# Designing a nanobody against ferrous iron transport protein A

The starting design is a 121-residue nanobody (VHH) modelled against ferrous iron transport protein A from Bacillota. Every structure and change in binding described here is a computational prediction, not an experimental observation.

Target: MVEGRMRTGTPPGTRSLARMKPGEKGEVISLEAPDHAGYRRLFALGLVPGATVTLLQRFPTYVFTAGRTTIAVDAGMAEGIWVAVRPSRNRSPQSRA

Starting design: QVQLQESGGGLVQAGGSLRLSCAASRSIDDLIAVNWYRQPPGMQRELVATIGRDGRTKYADSVKGRFTISRDRARNTVYLQMNSLKPEDTGVYYCNAYGRPPGTFEVGRYWGQGTQVTVSS

Numbering is sequential along each chain, with no antibody scheme applied.

The binder's CDR3 runs along a target strand, with backbone hydrogen bonds from Phe105 to target Ala72 and from Val107 to target Thr70. Binder Phe105 also reaches the target's helices, including Leu42 and Met77. CDR1 and CDR2 meet the target loop bearing Phe59 and Pro60.

Each trial applies substitutions to the best binder so far, called the reference.

## 1. D30N/Y98L/G108D

Binder Tyr98, in CDR3, lies against target Leu56, Gln57, Val63 and Thr70. Asp30 and Gly108 make no lasting contact.

Predicted affinity rises, and this variant becomes the reference. Leu98 keeps only target Val63, while Asn30 and Asp108 stay clear. Binder Arg109 gains target Thr70, and binder Arg100 stops packing against target Ala72 but keeps its hydrogen bond there. A smaller residue at 98 may let CDR3 settle better, though no substitution is tested alone.

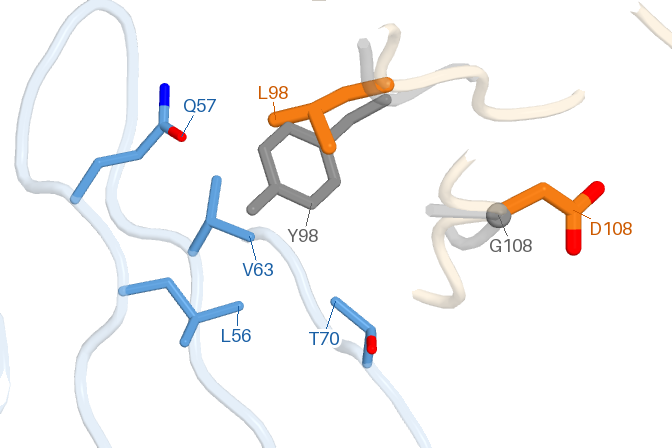
Y98L and G108D with target Leu56, Gln57, Val63 and Thr70; in close-ups, old side chains are gray, new ones orange and target residues blue. Here and below, any dashes link polar atoms that lie close in one sampled model; only those that persist from model to model count as bonds in the text.

## 2. R53S/P101V

Neither Arg53 in CDR2 nor Pro101 in CDR3 touches the target consistently.

The pair is predicted to be beneficial and is carried into the reference. Ser53 and Val101 form no lasting contacts either, so the interface does not explain the gain. Loop shape or charge might contribute.

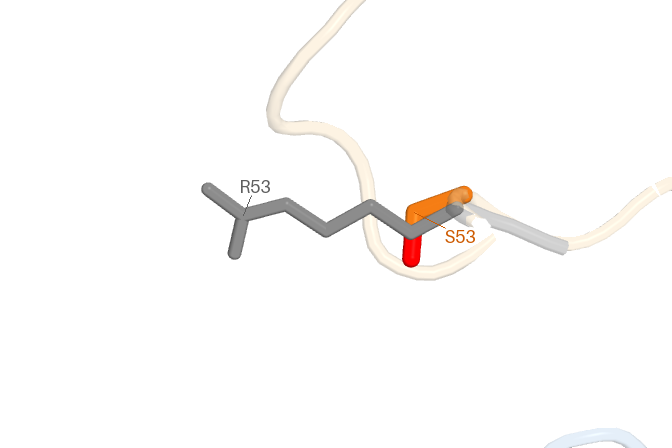
R53S, with no target residue near enough to be drawn.

## 3. V34I/G52A/R109Q

Binder Val34 is off the interface, Gly52 grazes target Pro60, and Arg109 rests against target Leu56 and Thr70.

Predicted binding is essentially unchanged, and the reference stands. Gln109 gives up target Leu56 but hydrogen-bonds to target Thr70. Ala52 meets target Phe59 and Pro60, binder Ile32 also reaches that proline, and the backbone of binder Gly103 bonds to target Arg41. Added contacts need not bring a net gain.

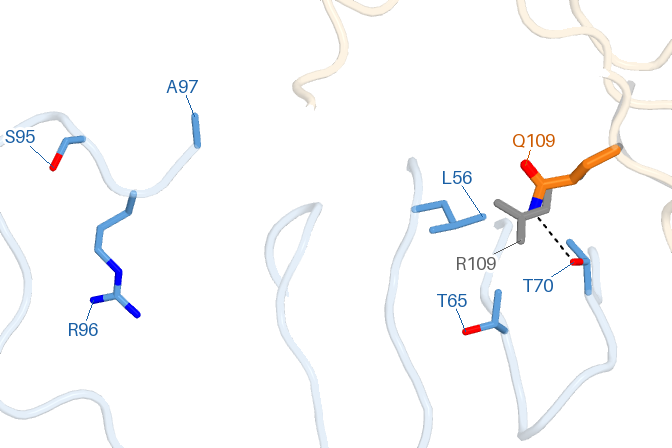
R109Q with target residues including Leu56, Thr65 and Thr70.

## 4. F105D/E106H/R109Y

Binder Phe105 sits among target Gly38, Arg41, Leu42 and Val73. Glu106 touches target Leu45 and Thr69, and Arg109 target Leu56 and Thr70.

Predicted affinity falls sharply. Asp105 touches only target Arg41 and Leu45, and both binder 105 and Arg100 lose their bonds to target Ala72. His106 keeps the old contacts, while Tyr109 leaves target Thr70 and hydrogen-bonds to target Gln57. A carboxylate in a largely nonpolar pocket is the likeliest cost.

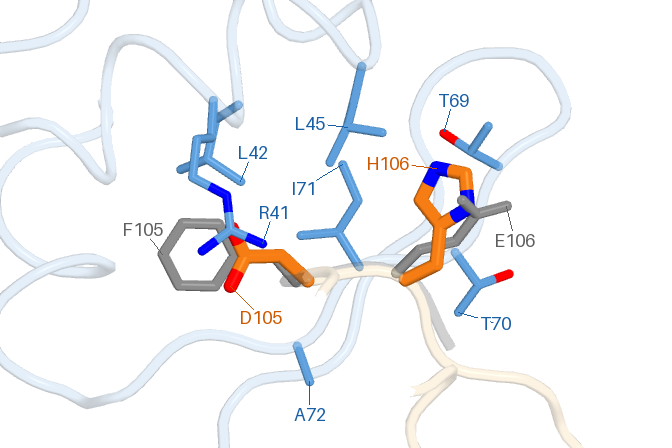
F105D and E106H with target residues including Arg41, Leu42, Leu45 and Ala72.

## 5. V107I/R109G

Binder Val107 lies along target Thr70, Ile71 and Ala72. Arg109 covers target Leu56 and Thr70.

The predicted effect is negative. Ile107 preserves valine's contacts and backbone bond, but Gly109 loses touch with the target. Removing that side chain, and perhaps loosening the backbone, is the more plausible cause.

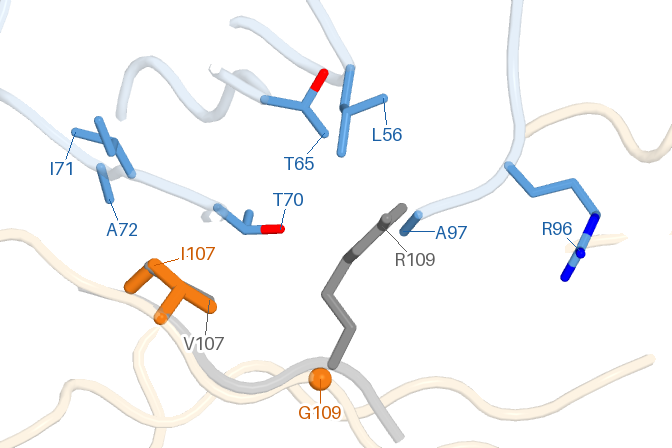
V107I and R109G with target residues including Leu56, Thr70, Ile71 and Ala72.

## 6. A33S/R56S/G103T

Binder Ala33 touches target Pro60, Arg56 leans on target Phe59, and Gly103 has no regular partner.

Predicted binding is reduced. Ser33 adds a hydrogen bond to target Gln57, Ser56 still reaches target Phe59, and Thr103 brushes target Arg41. However, binder Arg100 loses its bond to target Ala72. Replacing glycine may distort CDR3, and serine offers the phenylalanine ring less surface than arginine does.

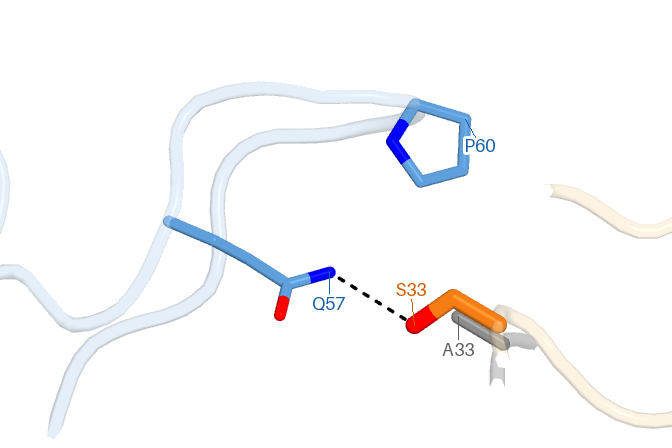
A33S with target Gln57 and Pro60.

## 7. T104P/F105W

Binder Thr104 has no lasting contact, while Phe105 occupies the pocket by target Leu42 and Val73.

These substitutions are predicted to be deleterious. Trp105 keeps the pocket contacts and reaches target Met77, and Pro104 meets target Arg41. Yet binder Arg100 loses its bond to target Ala72, and binder Val107 leaves target Ile71. The larger ring or the rigid proline may displace the surrounding loop.

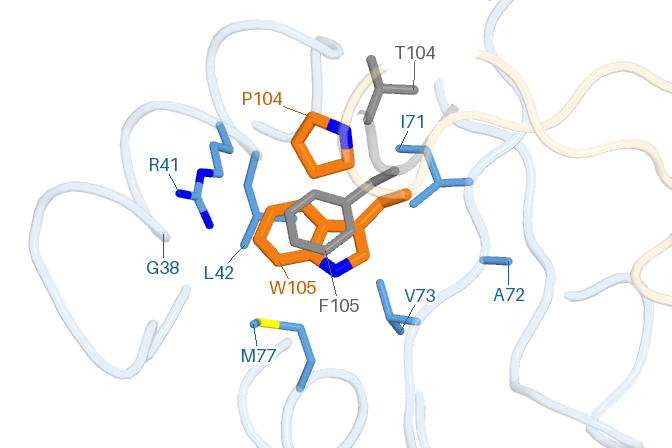
T104P and F105W with target residues including Arg41, Leu42, Val73 and Met77.

## 8. G52W/R56W/E106L

Binder Gly52 skims target Pro60, Arg56 contacts target Phe59, and Glu106 lies by target Leu45 and Thr69.

The predicted effect is strongly negative. The model cannot place this variant reliably, so its contacts are unknown. The tryptophans may crowd CDR2 against the target loop.

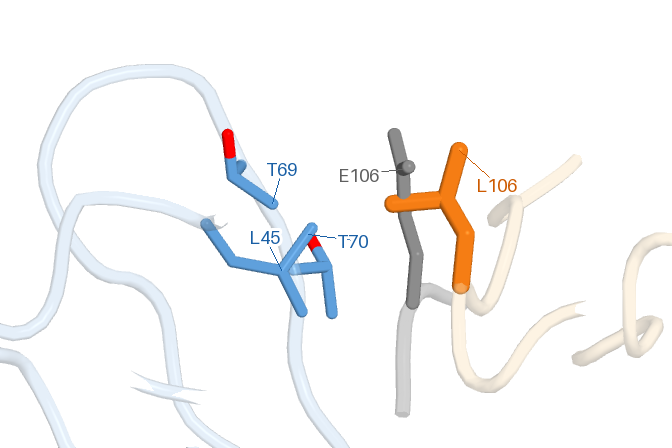
E106L, overlaid on the reference pose, with target Leu45, Thr69 and Thr70.

## 9. T104S/E106A

Binder Thr104 makes no regular contact, and Glu106 touches target Leu45 and Thr69.

The pair is predicted to be neutral and is not kept. Ala106 retains target Leu45, which Ser104 also grazes, but loses target Thr69. The glutamate's charge and length therefore appear dispensable here.

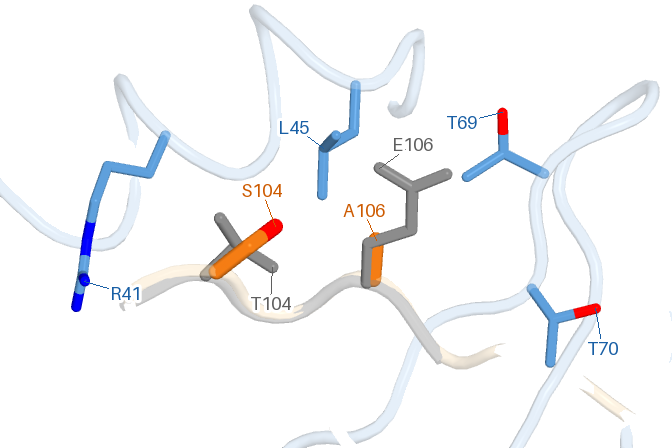
T104S and E106A with target Arg41, Leu45, Thr69 and Thr70.

## 10. R100S/F105W/R109N

Binder Arg100 hydrogen-bonds to the backbone of target Ala72, Phe105 fills the pocket, and Arg109 spans target Leu56 and Thr70.

Predicted binding is greatly reduced. Ser100 loses contact, and Asn109 only brushes target Thr70. Trp105 stays in the pocket but trades target Gly38 for Leu45 and Met77, while binder Glu106 loses that leucine. Serine and asparagine are probably too short to stand in for the arginines.

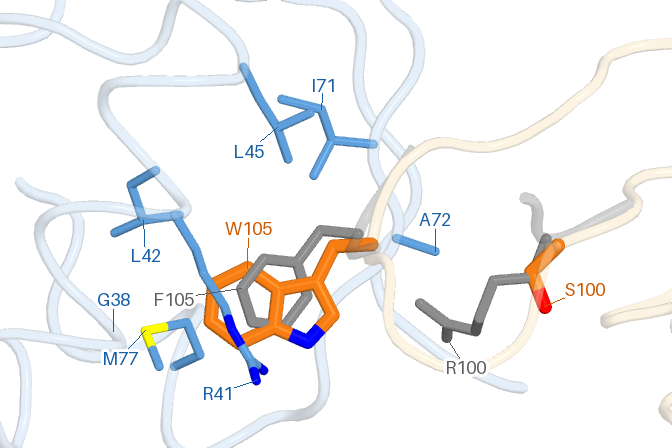
R100S and F105W with target residues including Leu42, Leu45, Ala72 and Met77.

## 11. N35P/R56L/T57A

Binder Asn35 hydrogen-bonds to target Gln57. Arg56 rests on target Phe59, which Thr57 touches lightly.

Predicted affinity falls. The binder shifts on the target, and Pro35 merely grazes target Gln57, although binder Leu56 and Ala57 keep the old contacts. Proline cannot donate a hydrogen bond and fits poorly in a strand, making it the leading suspect.

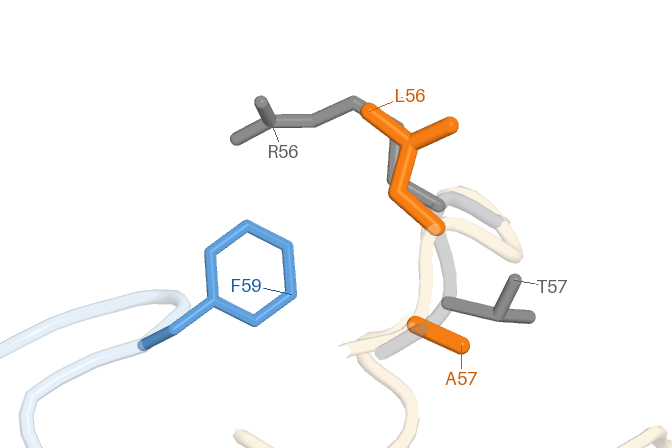
R56L and T57A with target Phe59.

## 12. N35Y/E106W

Binder Asn35 bonds to target Gln57, and Glu106 sits against target Leu45 and Thr69.

This combination is predicted to be highly deleterious. No dependable binding pose emerges. Either aromatic residue could be too large for its site, and the trial cannot separate them.

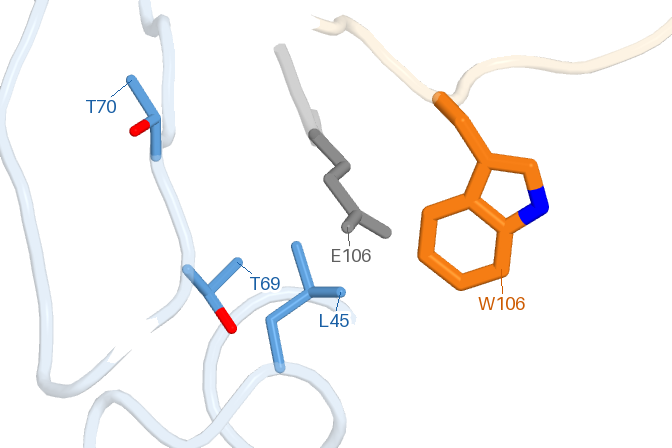
E106W, overlaid on the reference pose, with target Leu45, Thr69 and Thr70.

## 13. G52D/F105L

Binder Gly52 lies at the edge of target Pro60, and Phe105 contacts target Gly38, Arg41, Leu42 and Val73.

Predicted binding is about the same, so the reference remains. Leu105 touches target Arg41, Leu42 and Met77 and keeps the backbone bond to target Ala72. Asp52 and binder Ile32 settle against target Pro60. Leucine may be an adequate nonpolar filler, or those contacts may offset a loss.

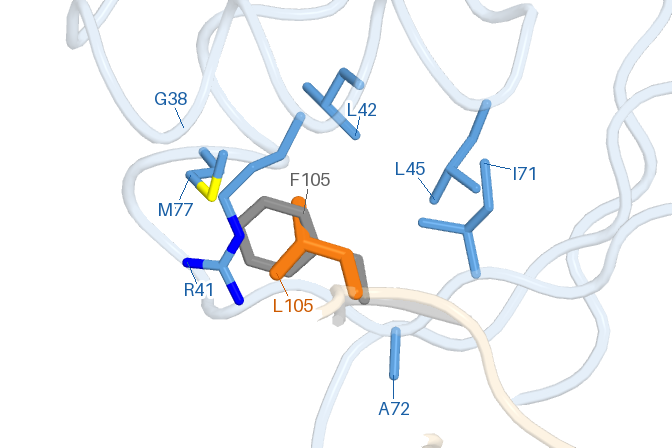
F105L with target residues including Arg41, Leu42, Ala72 and Met77.

## 14. V101P/F105L

Binder Val101 has no lasting partner, and Phe105 sits in the pocket by target Leu42. V101P restores the starting residue.

The predicted effect is negative. Pro101 makes no regular contact, and Leu105 keeps its backbone bond but packs only against target Arg41 and Leu42. Together with trials 2 and 13, this suggests that valine suits position 101 better than proline, though a cost from leucine remains possible.

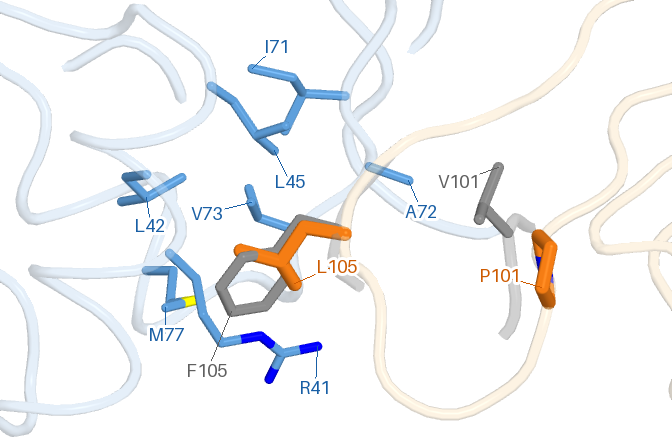
V101P and F105L with target residues including Arg41, Leu42 and Val73.

## 15. T50W/T57I/F105P

Binder Thr50 contacts target Phe59, Thr57 brushes it, and Phe105 lies against target Gly38, Arg41, Leu42 and Val73.

Predicted affinity drops steeply. Trp50 adds a hydrogen bond to the backbone of target Phe59, and Ile57 remains peripheral. Pro105 keeps a backbone bond to target Ala72 but exchanges target Gly38 and Val73 for Leu45, and binder Arg100 loses its bond. Proline probably underfills the pocket and constrains CDR3.

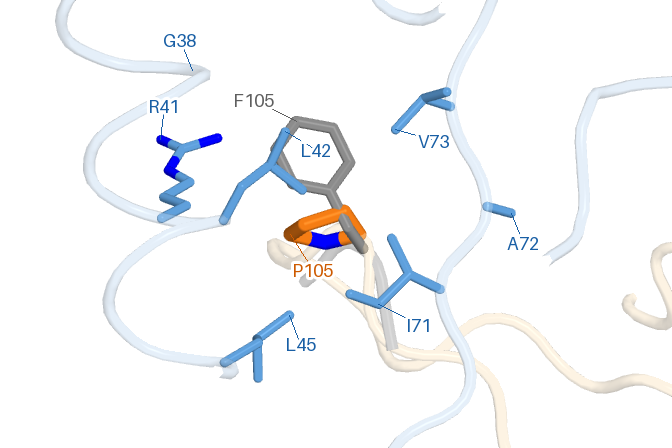
F105P with target residues including Gly38, Leu42, Ala72 and Val73.

## 16. G103R/T104F/R109M

Binder Gly103 and Thr104 lack regular contacts, while Arg109 touches target Leu56 and Thr70.

Predicted binding is reduced. Arg103 finds no partner, Phe104 meets target Arg41, and Met109 keeps only target Leu56. As in trial 7, binder Arg100 loses target Ala72 and binder Val107 loses target Ile71, suggesting that changes at the loop tip disturb its fit along the strand.

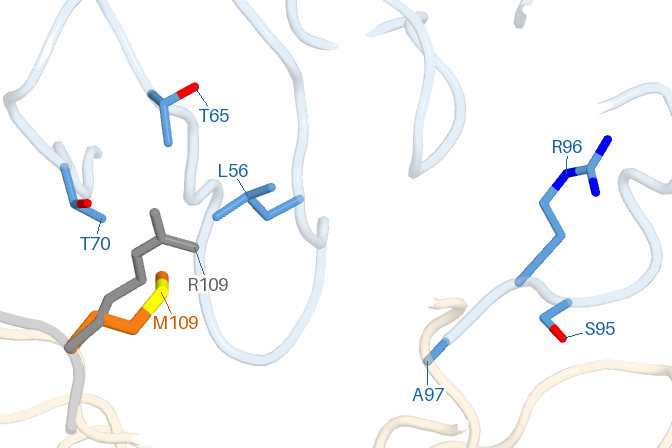
R109M with target residues including Leu56, Thr65 and Thr70.

## What the target wants

The best design comes from trial 2 and carries D30N/R53S/Y98L/P101V/G108D. It is predicted to bind better than the start, with a confidently modelled interface.

Final design: QVQLQESGGGLVQAGGSLRLSCAASRSIDNLIAVNWYRQPPGMQRELVATIGSDGRTKYADSVKGRFTISRDRARNTVYLQMNSLKPEDTGVYYCNALGRVPGTFEVDRYWGQGTQVTVSS

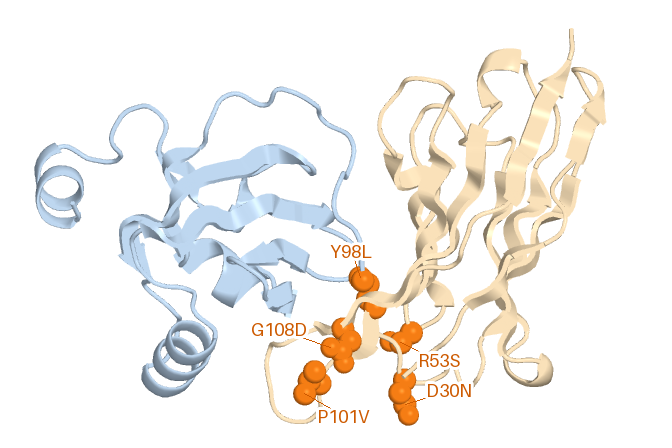
The final complex, with the target pale blue, the binder pale orange and side chains that differ from the start as orange spheres.

The predictions favor a CDR3 that pairs with the target strand through the backbones of binder 105 and 107. They favor a nonpolar side chain at 105, with phenylalanine unsurpassed and leucine tolerated in one setting. Arg100 should keep its bond to target Ala72, since every modelled pose without it fares worse. Position 109 appears to need a long polar side chain, arginine or glutamine, that reaches target Thr70. Leu98 and Val101 belong to the favored combinations, and 106 can be as small as alanine.

Outside CDR3, the predictions favor keeping binder Asn35 bonded to target Gln57, Ala33 against target Pro60, and Thr50, Arg56 and Lys58 around target Phe59.

They disfavor combinations that put aspartate, proline or tryptophan at 105, bulky residues at 35, 52 or 106, or larger or stiffer residues at 103 and 104. Because substitutions always come in groups, each single-position preference remains an inference.